A minibinder against an Enterococcus toxin

A histidine sits on a helix of the target, one turn from another histidine and close to a glutamate, giving this part of the binding site a distinctly polar character. The target is the toxin component of an Enterococcus toxin-antitoxin system, or possibly one domain of it.

Target sequence: MDIYLRIKKKVHDIINQYSTNDPKSIADLLGIITLKSDLGSVEGFLQEYRQNYIIHLNTSIEEKTKQDRILAHELGHYFLHRHLNIFKLSTHSLAFESSLEHEADIFSCELLLNDQMLKEEFNYIQGKNLAELAAFFNVDYEVVKMKYNIFFA

The starting binder, 84 residues forming three helices and their loops: MPNKALNYSPKERKEAEKEGKENAKKIIKWRDKLEKKIKRMIKKEKDPEKLAELKESLAVLQSPKVPNLLALVERIDKLVKKLE

Predicted starting complex, target first:
Amino acid sequence: MDIYLRIKKKVHDIINQYSTNDPKSIADLLGIITLKSDLGSVEGFLQEYRQNYIIHLNTSIEEKTKQDRILAHELGHYFLHRHLNIFKLSTHSLAFESSLEHEADIFSCELLLNDQMLKEEFNYIQGKNLAELAAFFNVDYEVVKMKYNIFFA
Amino acid sequence: MPNKALNYSPKERKEAEKEGKENAKKIIKWRDKLEKKIKRMIKKEKDPEKLAELKESLAVLQSPKVPNLLALVERIDKLVKKLE
């Protein structure tokens, strides 16, 4: 099984369908409500409400690129996991939940920094470190770090 | 892709926002209380296997990202009650 290829294909289809990779724009087109509030140590989460969804973002996350990563991560849960029986999660192992988080991380990475973006800038990215790439593509450092790990996996 | 979100009126959207914020506050308060409870249990627990389960539950509960926060809090609460 190649989970990376399946998620890459899903993200490619989503970008084509909505004509954007911007997570806030995608959420708006889906009618997903985005709310900012004090969530303590939680960065964000997806909540189901009245036949739709709410993405909660922690107000402690001030950087736009970090907000975009969190939004993209929660969209990953929306697109990949919303059909799972949420009430049955109490019977799943912690390894299963960790695998869902991993999938949402892959989704966020592929949405914000897909292969086509890298191919278009192939000559520029030669010899650049991760921080330079994050600045160039205007993405959170964690996105570039995840892409690097996926690329060499 | 369903167009369910396009069925919300402006008033319905405002109501969803208010309830969503209120529910998030309740979930976060429950998570905080459970975290304190687990920390107290860790201090008292002598069984190495139960202690390991409590520490793992605490680590999972403290994660900044989770697929469904309410489901996680509910599951950890049930797990912790089993260890009491």

All structures and binding outcomes described here were predicted by computation, not measured. Each variant was made from the parent sequence, meaning the best design up to that point, and was compared with it.

The first mutation, V66N, fell in the loop between binder helices 2 and 3, where Val66 grazed the target's His77 and Glu101. The result was a better predicted binder, which became the parent sequence. Asn66 lightly touched target Gly44, Phe45, Leu46, Glu74 and Glu101, and the binder's Asn3 gained hydrogen bonds to target Tyr78 and the Leu30 backbone. An amide may have suited these partly polar surroundings, though such light contacts leave the reason uncertain.

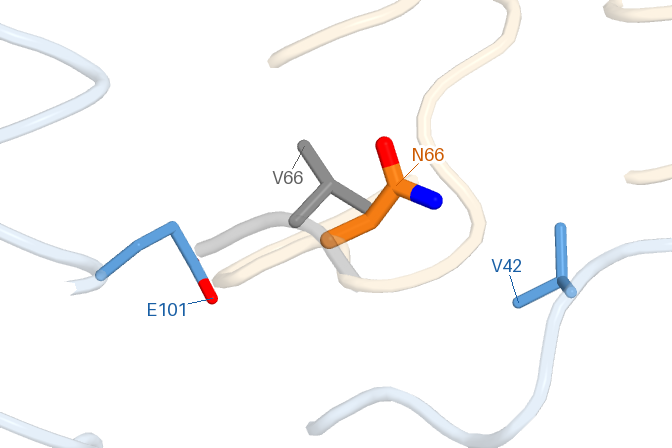
V66N near target Val42 and Glu101, with the old side chain gray, the new one orange and target residues blue. Throughout, dashed lines are the polar contacts of just the one model drawn; the discussion ignores those that don't recur across predictions.

L69W enlarged a helix 3 leucine that rested on target Phe45. Per the model, it probably lowered affinity sharply. Trp69 only skimmed Phe45, which suggests that the bulky ring could not settle where leucine had.

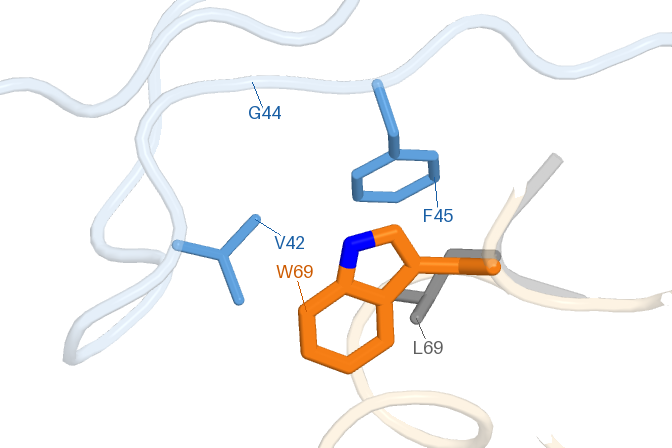
L69W beside target Val42, Gly44 and Phe45.

L69V shortened the same leucine facing target Phe45. In this binder, it did not appreciably alter predicted binding, and the parent kept Leu69. Valine still lay against Phe45, so a modest aliphatic group seemed sufficient. Both mutations at this position lost the bond from binder Asn3 to target Tyr78, so that loss alone could not explain the tryptophan result.

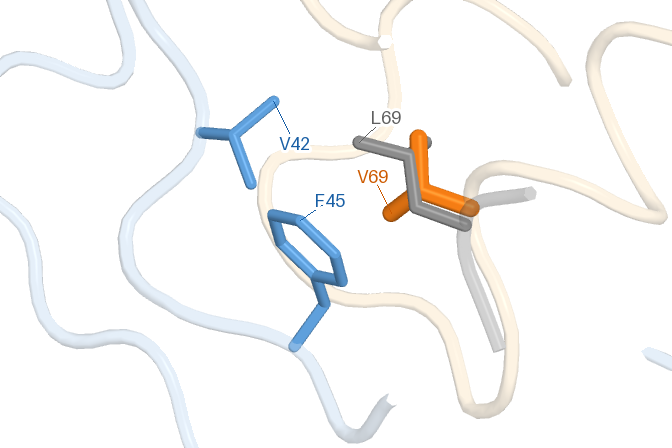
L69V beside target Val42 and Phe45.

K4E reversed a charge in the binder's N-terminal loop, where Lys4 lay against target Gln51 and made backbone hydrogen bonds with Gln51 and Asn52. Computed binding dropped. Glu4 merely brushed target Leu30, while binder Asn3 and Ala5 lost their packing with target Gly31 and Ile33. A side chain can evidently matter to a whole segment, even when its residue forms hydrogen bonds through the backbone.

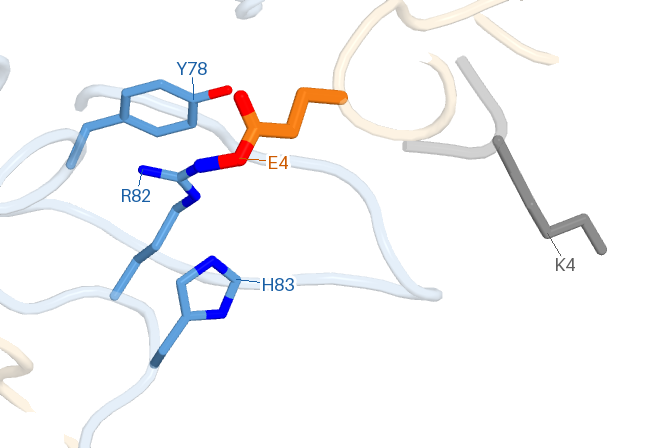
K4E with target Tyr78, Arg82 and His83, the old binder overlaid on the new pose.

The next variant combined N3T, A5Y, R31V and S57G. In the parent, Asn3 hydrogen-bonded to target Leu30, Tyr53 and Tyr78, Ala5 met target Ile33 and Asn52, Arg31 in helix 1 engaged target Ser41 and Val42, and Ser57 in helix 2 had no stable partner. Predicted binding was severely impaired. The pose shifted, Thr3 and Tyr5 made no lasting contact, and Val31 and Gly57 only grazed target Val42 and Leu94, respectively. The lost hydrogen bonds probably contributed, but no single mutation could be blamed.

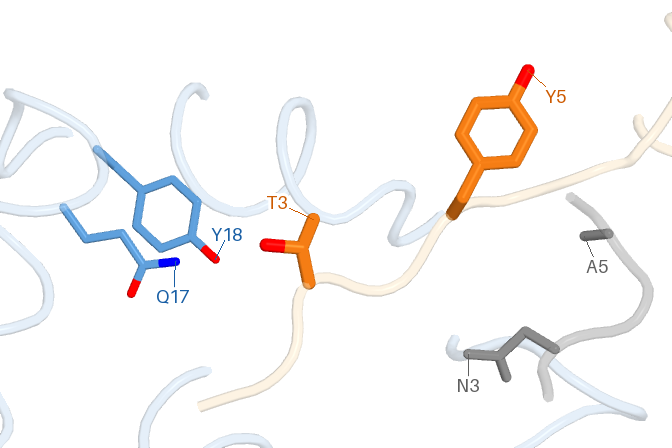
N3T and A5Y with target Gln17 and Tyr18, the old binder overlaid on the new pose.

A24T changed a helix 1 alanine nestled against target Phe45 and His56. It gave a far worse predicted binder. No reliable pose emerged, so there were no new contacts to interpret. One plausible inference is that branched threonine was too large for a spot where the helix closely approached the target's strands.

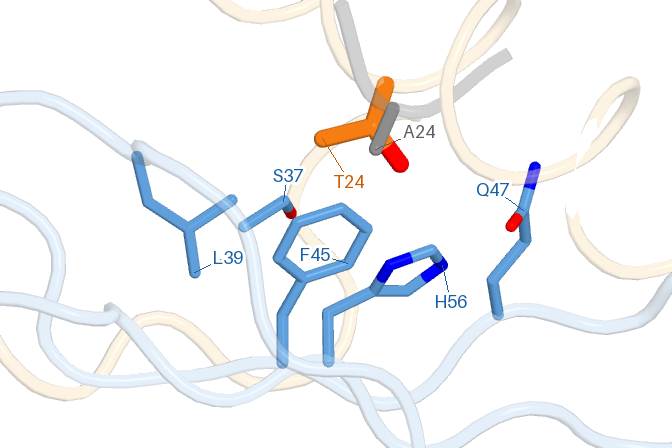
A24T among target Ser37, Leu39, Phe45, Gln47 and His56.

K4E, L6Y, A16S and R75V came together. Binder Lys4 had held target Gln51 and Asn52, Leu6 had covered target Leu30 and Gly31, Ala16 had brushed target Ile33, and Arg75 in helix 3 had formed a salt bridge with target Glu97. Per the model, the set probably lowered affinity greatly. Ser16 gained a hydrogen bond to target Asn52, but Glu4, Tyr6 and Val75 made only faint contacts, and the salt bridge was gone. K4E had been harmful alone and likely explained part of the loss.

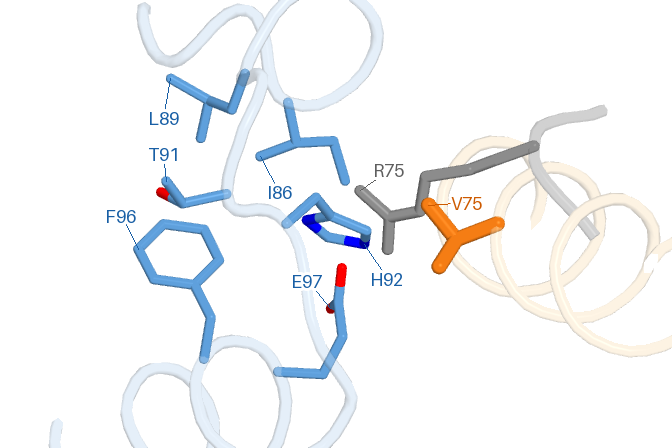
R75V among target Ile86, Leu89, Thr91, His92, Phe96 and Glu97.

E17V replaced a helix 1 glutamate that leaned on target Leu35. In this binder, it reduced modelled binding. Val17 still met Leu35, so the local contacts did not explain the result. Valine's weaker tendency to form helices, or the missing charge, may have mattered.

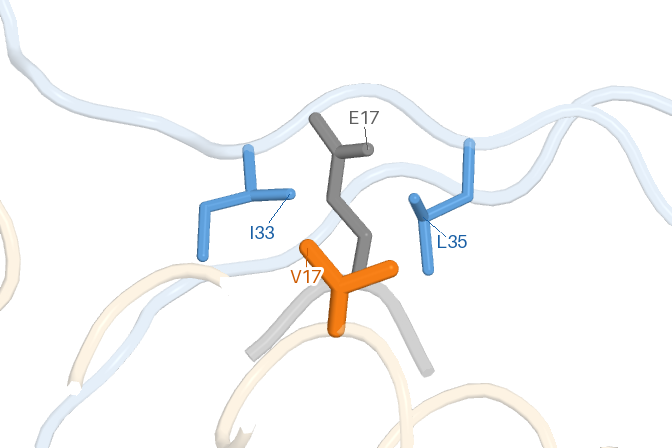
E17V beside target Ile33 and Leu35.

E19R altered another helix 1 glutamate, which lay against target Tyr49 and formed a salt bridge with target Arg50. Given this mutation, predicted binding fell. The binder adopted a different pose, with Arg19 pairing with target Asp38. Repulsion from Arg50 plausibly disfavored the original arrangement, and the new salt bridge apparently did not compensate.

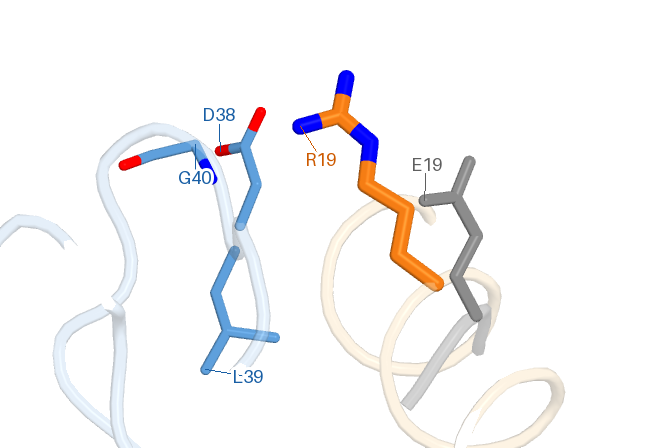
E19R with target Asp38, Leu39 and Gly40, the old binder overlaid on the new pose.

E17I returned to the glutamate beside target Leu35. Computed binding was impaired. Ile17 reached both Ile33 and Leu35 of the target, so added hydrophobic contact was no guarantee of a gain. Isoleucine and valine are both uncharged and branched next to the backbone, and either feature could underlie their shared outcome.

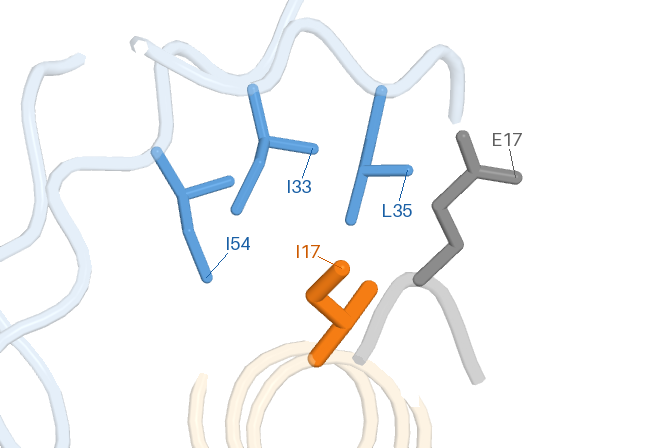
E17I beside target Ile33, Leu35 and Ile54.

N23E added a charge to helix 1, where Asn23 had lightly touched target Gln47 and Tyr49. There was essentially no change in predicted binding, and the mutation was not kept. Glu23 lay more fully against Tyr49, apparently to little benefit.

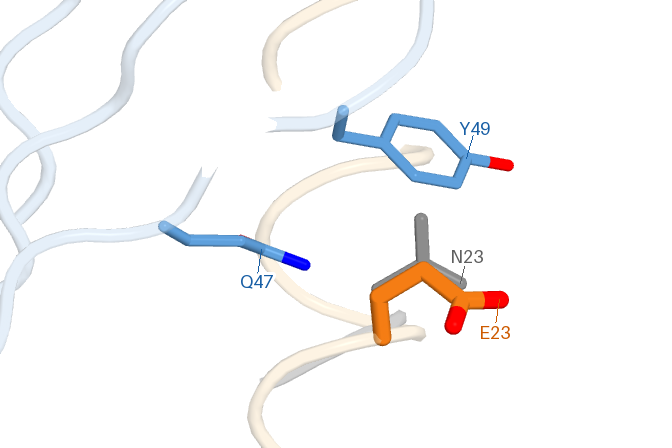
N23E beside target Gln47 and Tyr49.

E19D shortened the acidic side chain that met target Tyr49 and Arg50. Per the model, it probably left affinity about the same, and the parent kept Glu19. Aspartate preserved both the packing and the salt bridge. Read alongside E19R, this suggests that charge mattered more here than length.

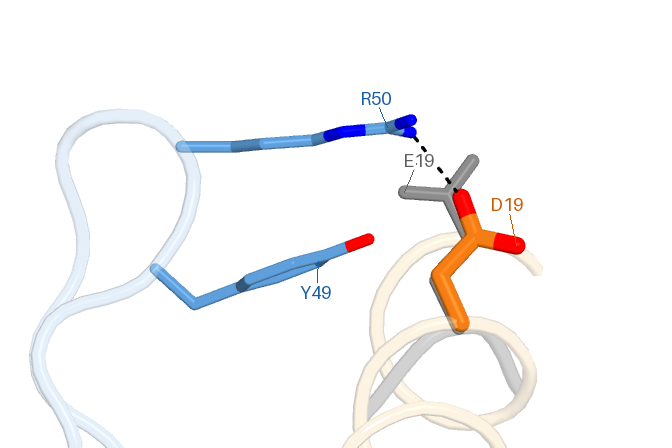
E19D beside target Tyr49 and Arg50.

Y8N replaced a tyrosine in the N-terminal loop that hydrogen-bonded to target Asn52. In this binder, it reduced predicted binding. Asn8 found no lasting partner, and binder Asn3 lost its contacts with target Leu30, Gly31 and Tyr78, although others formed nearby. Asparagine can also make hydrogen bonds, but it probably lacked the reach to hold this loop in place.

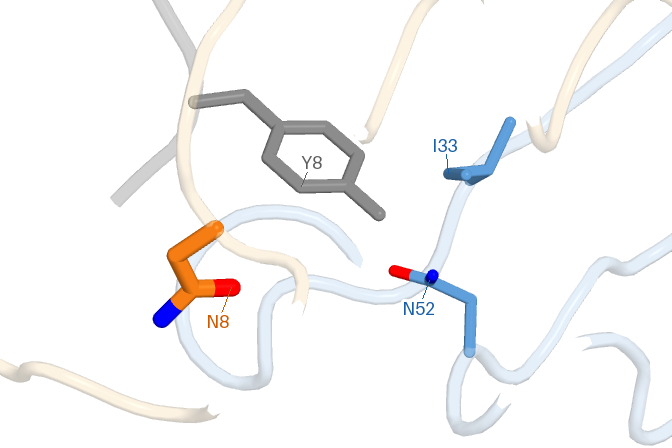
Y8N near target Ile33 and Asn52.

P67Y changed the proline resting on target His77, in the loop before helix 3. Modelled binding rose, and this variant became the parent sequence. Tyr67 fitted against target Leu46, His77 and His81, hydrogen-bonded to the His81 backbone, and used its own backbone to bond with target Glu101. The gain may have had two sources: an aromatic ring covers more surface, and replacing proline supplies a backbone NH that can donate a hydrogen bond.

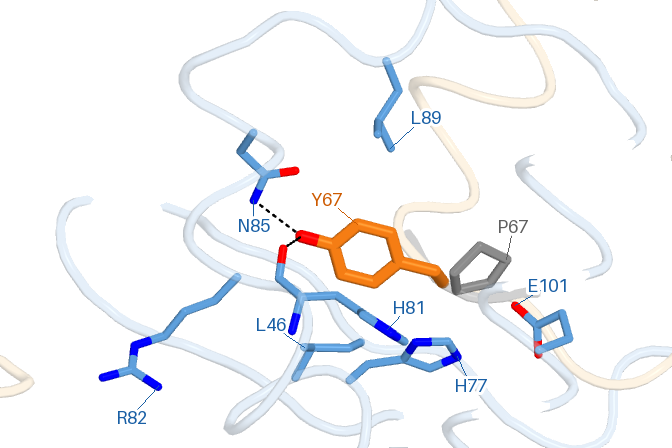
P67Y among target Leu46, His77, His81, Arg82, Asn85, Leu89 and Glu101.

N3Y, K4N, P64M and R75L were then combined. Binder Asn3 had met target Leu30 and Gly31, Lys4 had held target Gln51 and Asn52, loop residue Pro64 had shared a backbone hydrogen bond with target Glu43, and Arg75 in this parent had engaged target Ser90, His92 and Ser93. Predicted binding was heavily impaired. Tyr3 and Asn4 had no steady partners, Met64 touched Glu43 without the hydrogen bond, and Leu75 made only glancing contacts. Several anchors seemed to loosen at once, and their effects could not be separated.

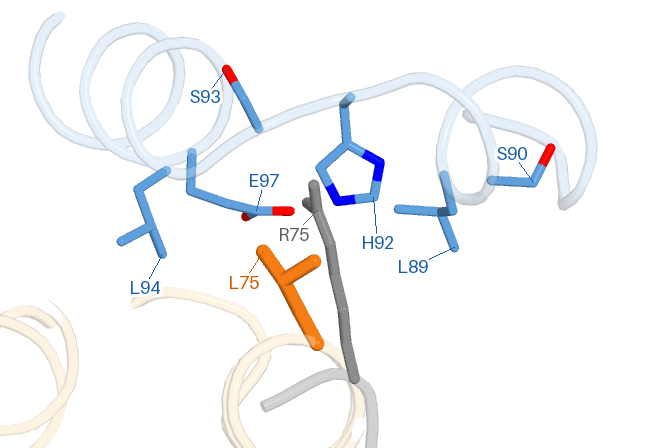
R75L among target Leu89, Ser90, His92, Ser93, Leu94 and Glu97.

Another variant combined G20A, N23S, N66V and Y67F. In helix 1, Gly20 had skimmed target Leu35, Gln47, Ile54 and His56, and Asn23 had leaned on target Tyr49. In the loop, Asn66 had made scattered light contacts, while Tyr67 had engaged target Leu46, His77, His81 and Glu101. The outcome was a better predicted binder and a new parent sequence.

Ala20 now sat against target Ile54, and Ser23 hydrogen-bonded to target Gln47. Phe67 lost the hydrogen bond to target His81 but still met His77, His81 and Glu101, reached Ile86 and Leu100, and paired its backbone with that of Leu46. Closer hydrophobic packing and a steadier helix may have helped, though no mutation was isolated. Val66 remained a light contact, and its return showed that asparagine was not essential in this setting.

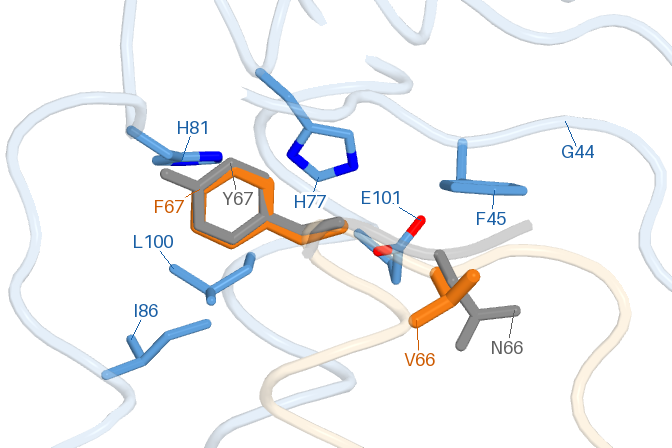
Y67F and N66V among target Gly44, Phe45, His77, His81, Ile86, Leu100 and Glu101.

N3T was next made alone, where Asn3 hydrogen-bonded to the backbones of target Leu30 and Tyr53 and lay against Gly31 and Tyr53. Per the model, it probably lowered affinity. Thr3 only brushed Leu30, and binder Lys4 lost its hold on target Gln51 and Asn52. The asparagine amide likely pinned the loop in a way that threonine's hydroxyl could not.

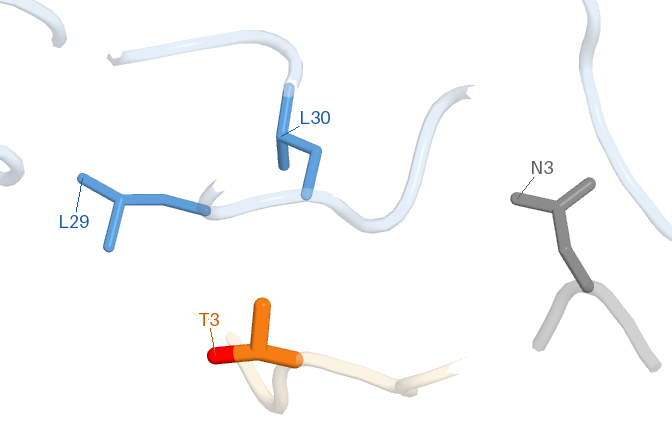
N3T with target Leu29 and Leu30, the old binder overlaid on the new pose.

S23N, S57A, F67P and L79E were made together. Binder Ser23 had met target Gln47 and Tyr49, Ser57 had lacked a stable partner, Phe67 had occupied the patch around target His77, and Leu79 in helix 3 had rested on target His92. In this binder, the set greatly reduced predicted binding. Asn23 kept serine's contacts and Ala57 stayed uninvolved. Pro67, however, lost target Leu46, His81 and Ile86 and the hydrogen bond to Glu101, while Glu79 let go of His92. These two mutations were the likelier causes, and a cost for proline would agree with the P67Y result.

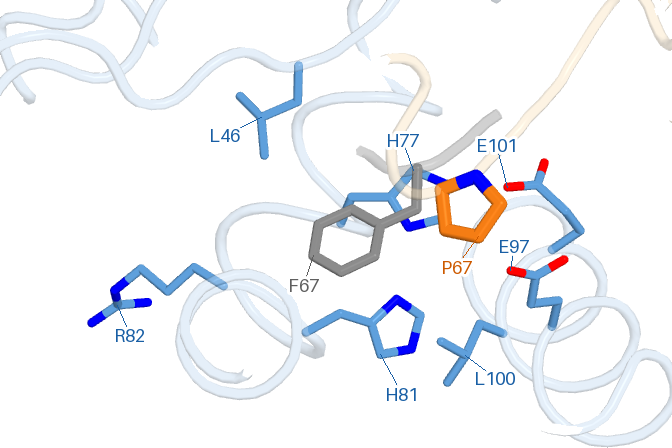
F67P among target Leu46, His77, His81, Arg82, Glu97, Leu100 and Glu101.

The best design overall was therefore the variant made by G20A, N23S, N66V and Y67F. Because position 66 had returned to valine, it differed from the start only by G20A, N23S and P67F. It was predicted to bind far better than the starting binder, with a confidently modelled interface.

Final sequence: MPNKALNYSPKERKEAEKEAKESAKKIIKWRDKLEKKIKRMIKKEKDPEKLAELKESLAVLQSPKVFNLLALVERIDKLVKKLE

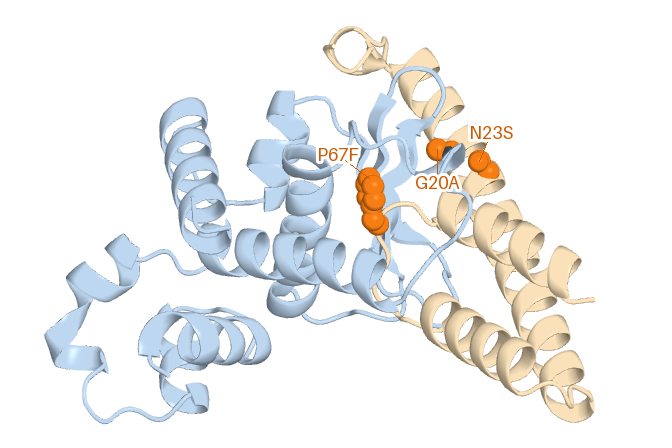
The final complex, with the target pale blue, the binder pale orange and side chains that differ from the start shown as orange spheres.

Against this target, the predictions favored an aromatic residue over proline at binder position 67, with its ring against target His77 and His81 and its backbone free to bond with Glu101. Nearby, target Phe45 suited leucine or valine at position 69, but not tryptophan. Along helix 1, they favored alanine at 24, an acidic residue at 19 facing target Arg50, and glutamate over valine or isoleucine at 17. The small Ala20 and Ser23 were supported only as part of a group.

The predictions also favored keeping binder Asn3, Lys4 and Tyr8, which tied the N-terminal loop to the target around Leu30 and Gln51 to Tyr53. Binder Arg31, Pro64, Arg75 and Leu79 looked worth retaining, although they were changed only in combinations. The changes to avoid were added bulk at the close contacts with target Phe45, a positive charge opposite target Arg50, and substitutions that unseated the N-terminal loop.